Nanobody design against a WYL domain-containing protein from Tsuneonella

Target, the WYL domain-containing protein: MHNPADDTVTRIALCTLAIERRAAIKARYNGAEVELHPHQLVDRNGTPYLRAANPAKARRIDEAPALGFFHLGGLSDLTLCGHSFEPLSAESTAPARETDTVLATL

Starting nanobody, numbered sequentially along the chain: QVQLVESGGGSVQAGGSLRLSCAASGSISSINLLGWFRQAPGKEREGVAALLTKSGIAYYADSVKGRFTVSLDNAKNTVYLQMNSLKPEDTALYYCAAQRSMIPVLVFKGPEFYWGQGTQVTVSA

Backbone model:
């Protein structure tokens, strides 16, 4: 797939691929460029969300790492980075809600 | 690997309907996404519809919501795109695309997507 357009279908396809390949993604979110480490794509009441780590997120020294919850429609200019990432352990992350539909997962 | 063959394109007047088909063959047991993309002259390829095969959930570009429907016939390994209320701006070369699940050790091998050759849709005013 060439450079992605900013449409829902392309975002779904790229996030699913990133999860399958353990590939980091780059996108704009809330006006800022972010690198995310996608762990899971879920559908919540008809809306897709990406559960991903943000490695640049500042945190206290005693904070456990956690997955963010990103509205997929808010991720613009989404592309795959040229590198993989180390997933957070399942023991250190909360599961998806039981009512979410898991579309793709590590 | 995976071969995708599109059919069903053609010319139609605005307001009309067409149904595209995409027959999948080859190593298809682990396809997790089937979709339709299109490219109009002078524009970049854009996603139109995607079907996540495990959940059965479909997603659409905003420009086609309510007019287009993607569906899968598992018995024939064929994905369809029903296009209703067609507009001149829907004129494009339409491509079927498939994404396979990959074993983690093979993360960087193989194509990102398998693509068909495309089928032309032309909508006249």
């Amino acid at each position: 797939m060439h450079n992605p357009a900013d449409d829902t279908v392309t975002r779904i396809a790229l996030c699913t691929l990133a999860i399958e390949r353990r590939a980091a993604i780059k996108a704009r979110y809330n006006g800022a460029e972010v690198e995310l480490h996608p762990h899971q794509l879920v559908d919540r009441n008809g809306t897709p969300y990406l559960r991903a780590a943000n490695p640049a997120k500042a945190r206290r020294i005693d904070e456990a790492p956690a997955l963010g919850f990103f509205h997929l429609g808010g991720l613009s200019d989404l592309t795959l980075c040229g590198h993989s990432f180390e997933p957070l352990s399942a023991e250190s992350t909360a599961p998806a809600r039981e009512t979410d539909t898991v579309l793709a997962t590590l | 690997q995976v071969q995708l063959v599109e059919s069903g394109g053609g010319s139609v007047q605005a307001g009309g309907s067409l149904r595209l088909s995409c027959a999948a063959s080859g190593s298809i047991s682990s396809i997790n996404l089937l979709g339709w993309f299109r490219q109009a002259p002078g524009k970049e390829r854009e996603g139109v519809a995607a079907l996540l095969t495990k959940s059965g959930i479909a997603y659409y570009a905003d420009s086609v919501k309510g007019r287009f429907t993607v569906s899968l016939d598992n018995a024939k390994n064929t994905v369809y795109l029903q296009m209703n209320s067609l507009k001149p701006e829907d004129t494009a070369l339409y491509y079927c695309a498939a994404q396979r699940s990959m074993i983690p050790v093979l993360v960087f091998k193989g194509p990102e997507f398998y693509w068909g050759q495309g089928t032309q849709v032309t909508v006249s005013a």

All structures and binding effects here are model predictions, and experiments might show otherwise.

Trial 1 makes Y59→F in CDR2 of the binder. Y59 packs against target I12, P48 and L103 and hydrogen-bonds to target D43. The mutation is predicted to weaken affinity greatly, and the starting design stays the reference. No reliable pose emerges. Since only the hydroxyl is removed, its bond to D43 probably anchors the loop.

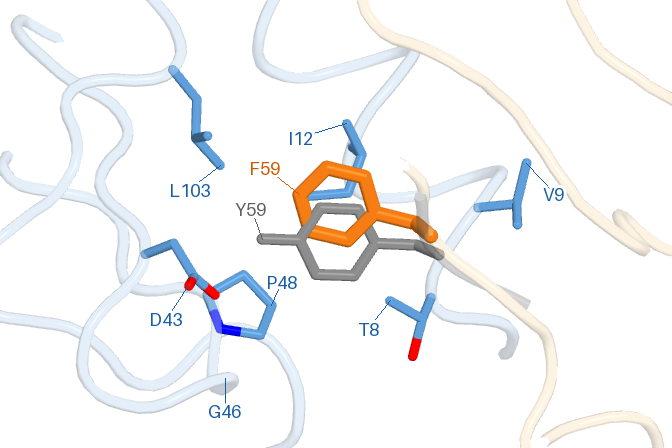
Y59→F near target I12, D43, P48 and L103, with the old side chain gray, the new one orange and target residues blue. In every panel, a dashed line is a polar contact in that particular model; some don't hold up in repeat predictions, and the text doesn't count them.

Trial 2 combines S55→G in CDR2 with F113→Y in CDR3. S55 grazes target T101 and L103, and F113 rests on target A13. Interaction with the target is expected to be essentially unaffected, so neither is kept. Y113 adds contact with target M1 and a hydrogen bond to the A13 backbone, but binder Q99 loses its own bond to that backbone, possibly an even trade.

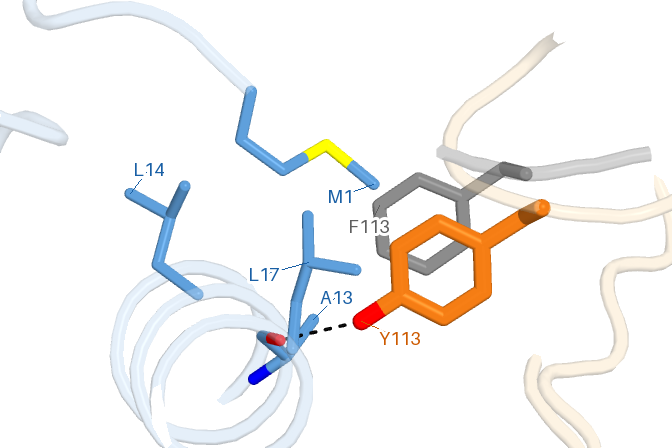
F113→Y beside target M1, A13, L14 and L17.

Trial 3 tries F113→L alone, replacing the ring that lies on target A13. This likely makes the binder neither tighter nor looser, and it is dropped. L113 has no lasting contact, while binder Q99 bonds to target T16 and binder P104 meets target R21. The ring seems dispensable.

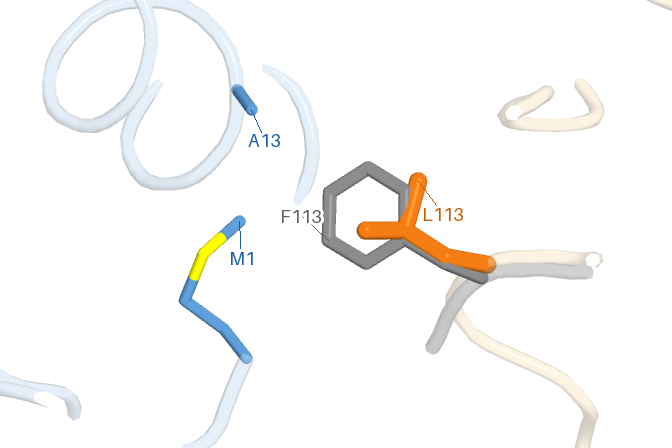
F113→L with target M1 and A13.

Trial 4 pairs I57→H in CDR2 with E112→Y in CDR3. I57 lies against target D43, T101 and L103, and E112 against target L17. The binder is predicted to hold on far more loosely than the reference. It has no dependable pose to inspect. Either ring could fit poorly, and the trial cannot separate them.

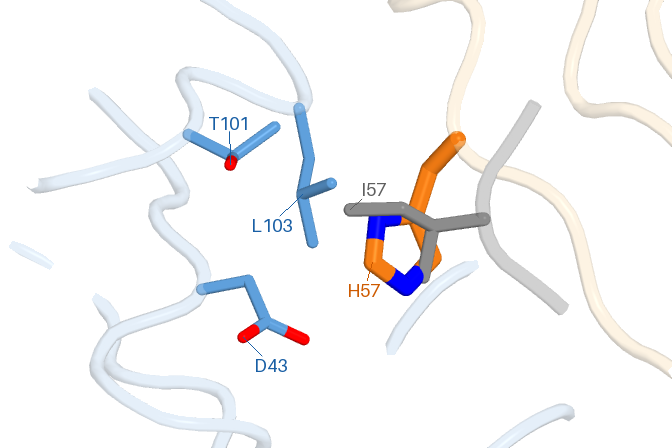
I57→H near target D43, T101 and L103.

Trial 5 makes Q99→I and F113→W, both in CDR3. Q99 hydrogen-bonds to the backbone of target A13 and touches L17, while F113 packs on A13. In the model, the pair appears to compromise binding. I99 contacts A13 and L17, but W113 moves to target P4 and the pose shifts, breaking the bond from binder S101 to target E20. The bulky indole may drive the shift, though neither mutation is isolated.

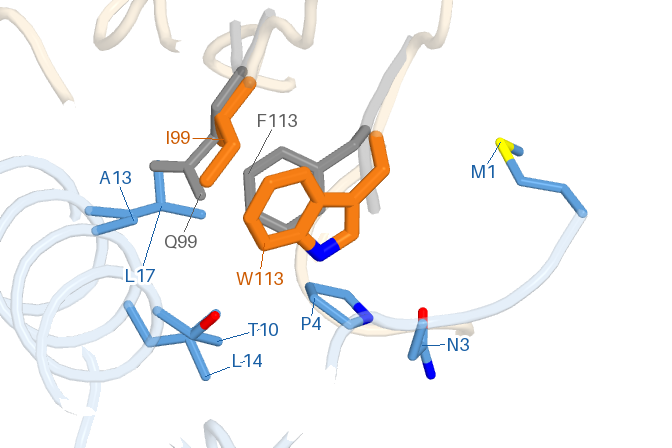
Q99→I and F113→W near target P4, A13 and L17, with the old binder laid onto the new pose.

Trial 6 combines A50→L in CDR2 with F113→D. A50 just brushes target V9, and F113 sits on target A13. This binder is predicted to underperform the reference. It docks differently, with L50 against V9 and D113 making no stable contact. Crowding at 50 or a charge beside a nonpolar patch could be responsible.

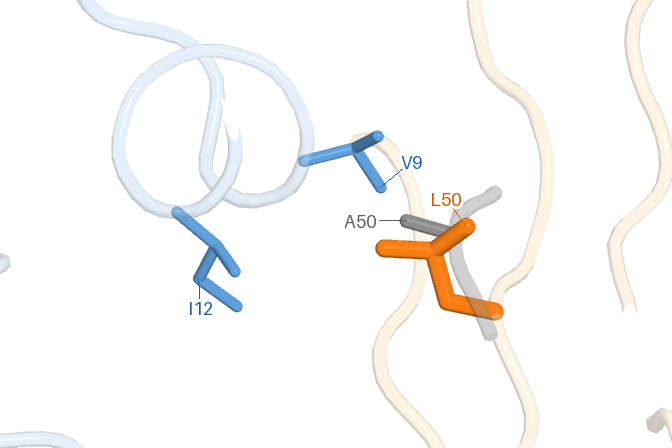
A50→L beside target V9 and I12.

Trial 7 makes L33→V in CDR1 along with S55→G. L33 packs against target A13, and S55 skims target T101 and L103. The pair weakens predicted affinity sharply. No trustworthy pose results. Because G55 was tolerated in trial 2, the shorter side chain at 33 is the likelier cause.

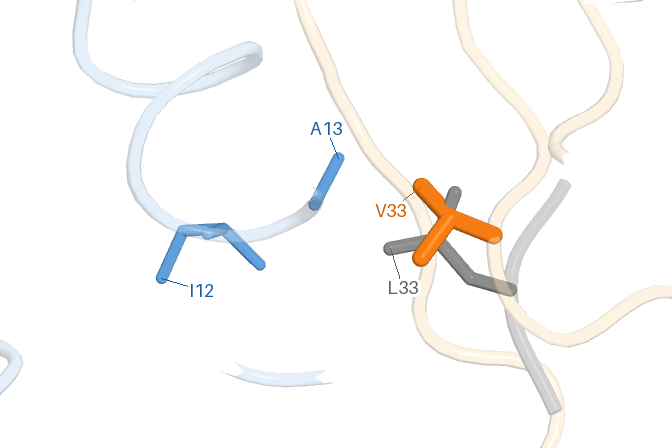
L33→V near target I12 and A13.

Trial 8 pairs Y59→W with E112→S. Y59 bonds to target D43 amid I12, P48 and L103, and E112 touches target L17. Interaction is expected to be strongly disfavoured. The pose shifts, W59 lands on target T8, V9 and I12, and S112 loses touch with the target. As in trial 1, the missing bond to D43 is a plausible cause, though S112 may contribute.

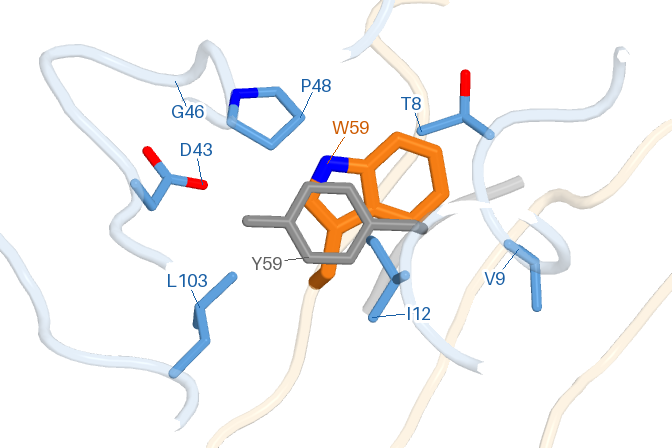
Y59→W among target T8, V9, I12, D43, P48 and L103.

Trial 9 makes N32→R in CDR1 and R100→L in CDR3. N32 only grazes target T16 and E20, and R100 has no regular contact. The pair likely makes a tighter binder, and this becomes the reference. R32 forms a salt bridge with target E20, hydrogen-bonds to T16 and the A13 backbone, and lies along T16 and L17, although binder S101 loses its bond to E20. L100 makes no lasting contact, so the long, positive arginine at 32 is the more probable source of the gain.

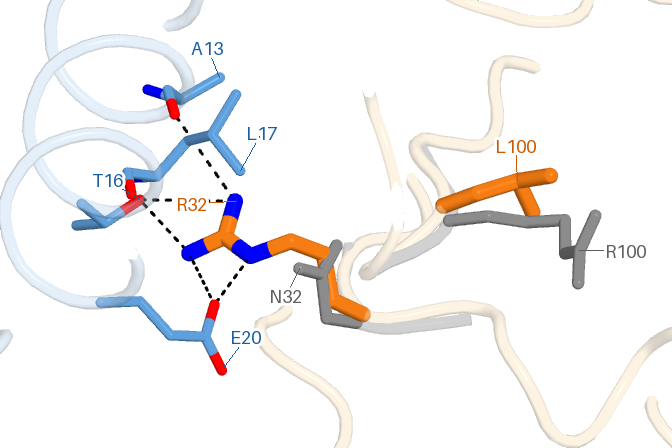
N32→R and R100→L with target A13, T16, L17 and E20, the old binder overlaid on the new pose.

Trial 10 tries L52→F in CDR2. In the current reference, L52 makes only glancing contact with target T16 and L103. The binder is predicted to hold on more tightly, and F52 is carried forward. The ring packs against target I12 and L103, probably filling a hydrophobic space that leucine leaves partly empty. Binder G110 also gains a backbone hydrogen bond to target R21.

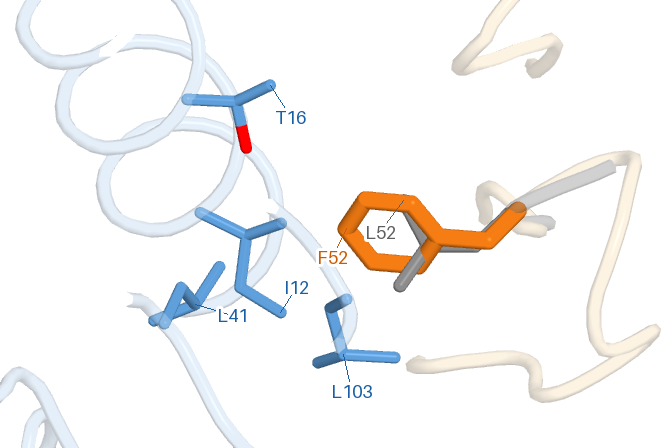
L52→F among target I12, T16, L41 and L103, with the old binder laid onto the new pose.

Trial 11 makes I103→A in CDR3, where binder I103 has no consistent target contact. The mutation appears neutral for modelled binding and is not kept. A103 is also out of contact. Binder F108 leaves target A23, G82 and H83, which suggests that this patch contributes little.

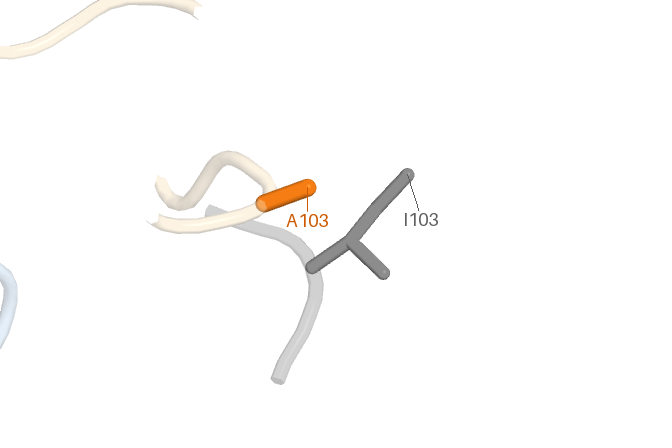
I103→A, with no target residue close enough to draw.

Trial 12 combines S55→A and I57→L. S55 brushes target T101 and L103, while I57 packs on both and on D43. This binder is expected to match the reference, which stays in place. A55 remains marginal, and L57 keeps D43 and T101 but gives up L103. The exact aliphatic shape at 57 seems to matter little.

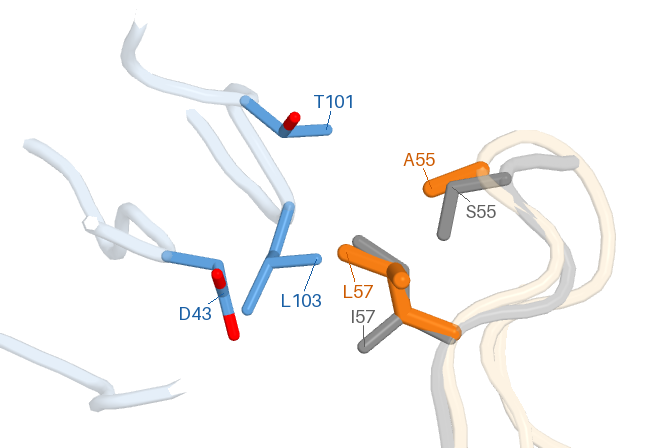
I57→L and S55→A near target D43, T101 and L103.

Trial 13 makes V107→L in CDR3, where V107 scarcely reaches target R21. Predicted affinity is left about as is, and the mutation is dropped. L107 is just as peripheral, and binder F108 again loses its contacts at no apparent cost.

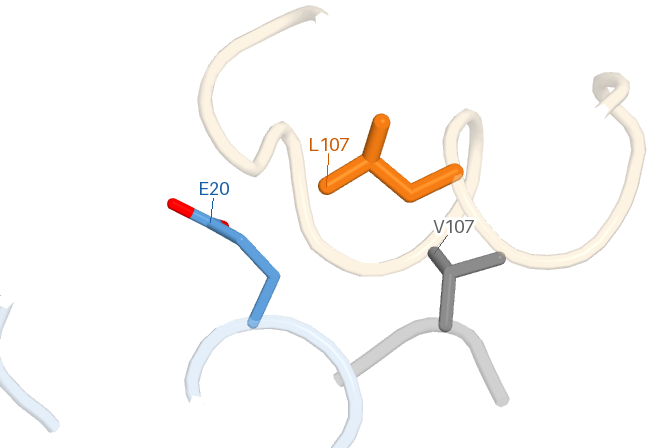
V107→L near target E20, with the old binder overlaid on the new pose.

Trial 14 pairs S55→T with F108→P in CDR3. S55 skims target T101 and L103, and F108 lies on target A23, G82 and H83. The modelled interaction is largely unaffected, so the reference stands. T55 stays at the margin and P108 makes no stable contact, further evidence that the F108 patch is optional.

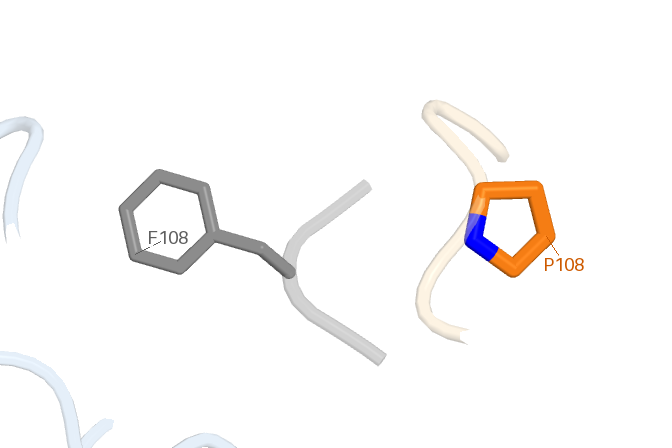
F108→P with the old binder laid onto the new pose and no target residue near enough to draw.

Trial 15 makes Q99→I and E112→L. Q99 bonds to the backbone of target A13 and packs against T16 and L17, and E112 touches L17. The pair likely makes the binder tighter, and both enter the reference. I99 covers A13, T16 and L17, L112 settles against target E20 and R21, and binder F52 now also reaches target L41. Nonpolar side chains may suit this helix face, and removing a negative charge near E20 may help. Neither mutation is isolated, and I99 was part of a losing pair in trial 5.

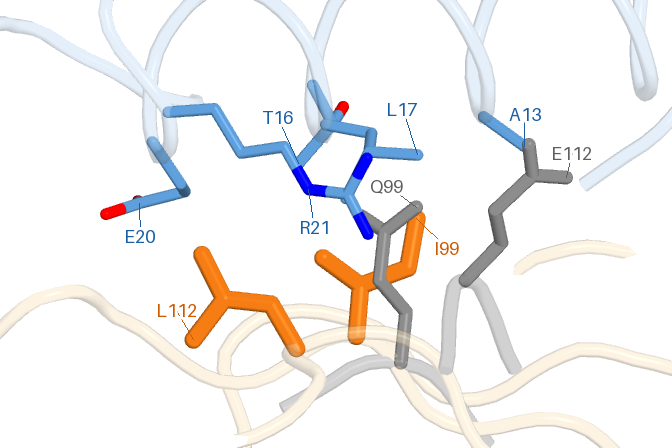
Q99→I and E112→L along target A13, T16, L17, E20 and R21.

Trial 16 combines L33→V with F52→H. L33 now rests on target T16, and F52 on target I12, L41 and L103. The binder is predicted to hold on more loosely than the reference. V33 keeps T16, while H52 packs on L103 and bonds to its backbone but loses I12 and L41. The polar ring probably covers this hydrophobic patch less well, though V33 also appeared in the unfavourable trial 7.

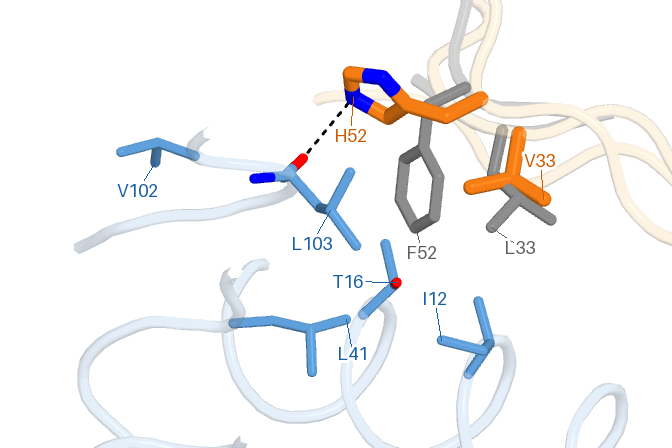
F52→H and L33→V near target I12, T16, L41 and L103.

Trial 17 makes I57→T and the reversion L100→R. I57 contacts target D43, T101 and L103, and L100 grazes target E20. The pair appears neutral for predicted binding and is not adopted. T57 retains D43 and L103, and R100 likewise only grazes E20. This supports the inference that R32 supplied the gain in trial 9.

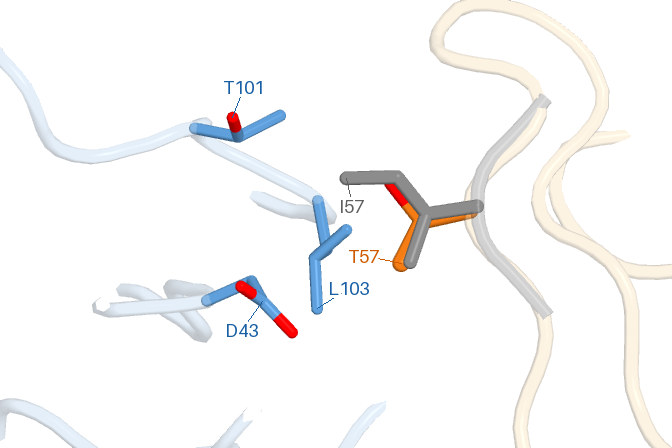
I57→T beside target D43, T101 and L103.

Trial 18 pairs I31→F in CDR1 with F113→L. I31 has no lasting contact, and F113 now packs against target L17. This binder is expected to match the reference, and neither mutation is kept. F31 stays off the target and L113 preserves the L17 contact, so leucine again seems an adequate substitute.

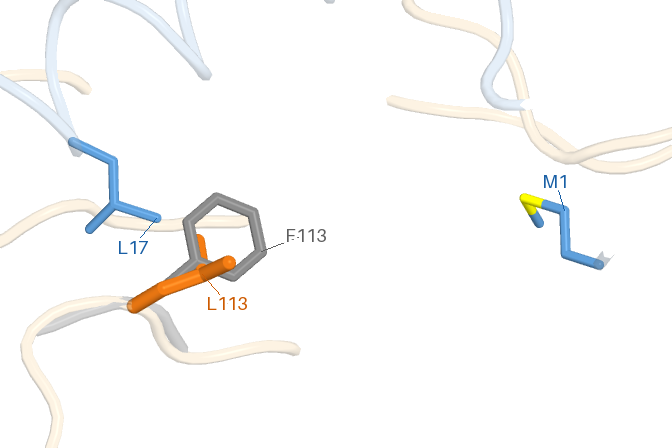
F113→L with target M1 and L17.

The best design overall comes from trial 15 and carries N32→R, L52→F, Q99→I, R100→L and E112→L. It is predicted to bind far better than the start, with a confidently modelled interface.

Final sequence: QVQLVESGGGSVQAGGSLRLSCAASGSISSIRLLGWFRQAPGKEREGVAALFTKSGIAYYADSVKGRFTVSLDNAKNTVYLQMNSLKPEDTALYYCAAILSMIPVLVFKGPLFYWGQGTQVTVSA

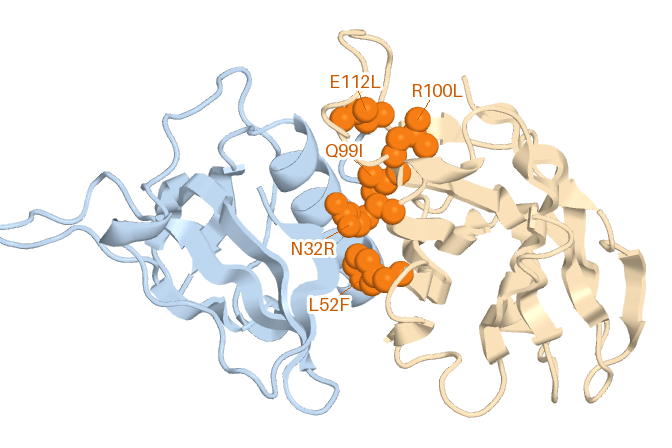
The whole final complex, with the target pale blue, the binder pale orange and side chains that differ from the start as orange spheres.

Against this target, the predictions favour a binder that covers both the helix running from V9 to R21 and the adjacent strand residues L41, D43, P48 and L103. On the strand side, they favour tyrosine at binder 59 to bond with target D43, and phenylalanine at binder 52 to cover target I12, L41 and L103. Along the helix, they favour arginine at binder 32 to pair with target E20, leucine at 33, and the nonpolar combination of I99 and L112. Binder S101 and the M102 backbone add hydrogen bonds to E20.

Binder 57 accepts isoleucine, leucine or threonine, and 113 accepts phenylalanine, leucine or tyrosine. The changes tried at binder 31, 55, 100, 103, 107 and 108 seem to matter little. The clearest thing to avoid is losing the hydroxyl of Y59. V33, L50, H52, H57, Y112, S112, W113 and D113 also warrant caution in the binder, although each was seen only alongside another mutation in designs predicted to bind worse.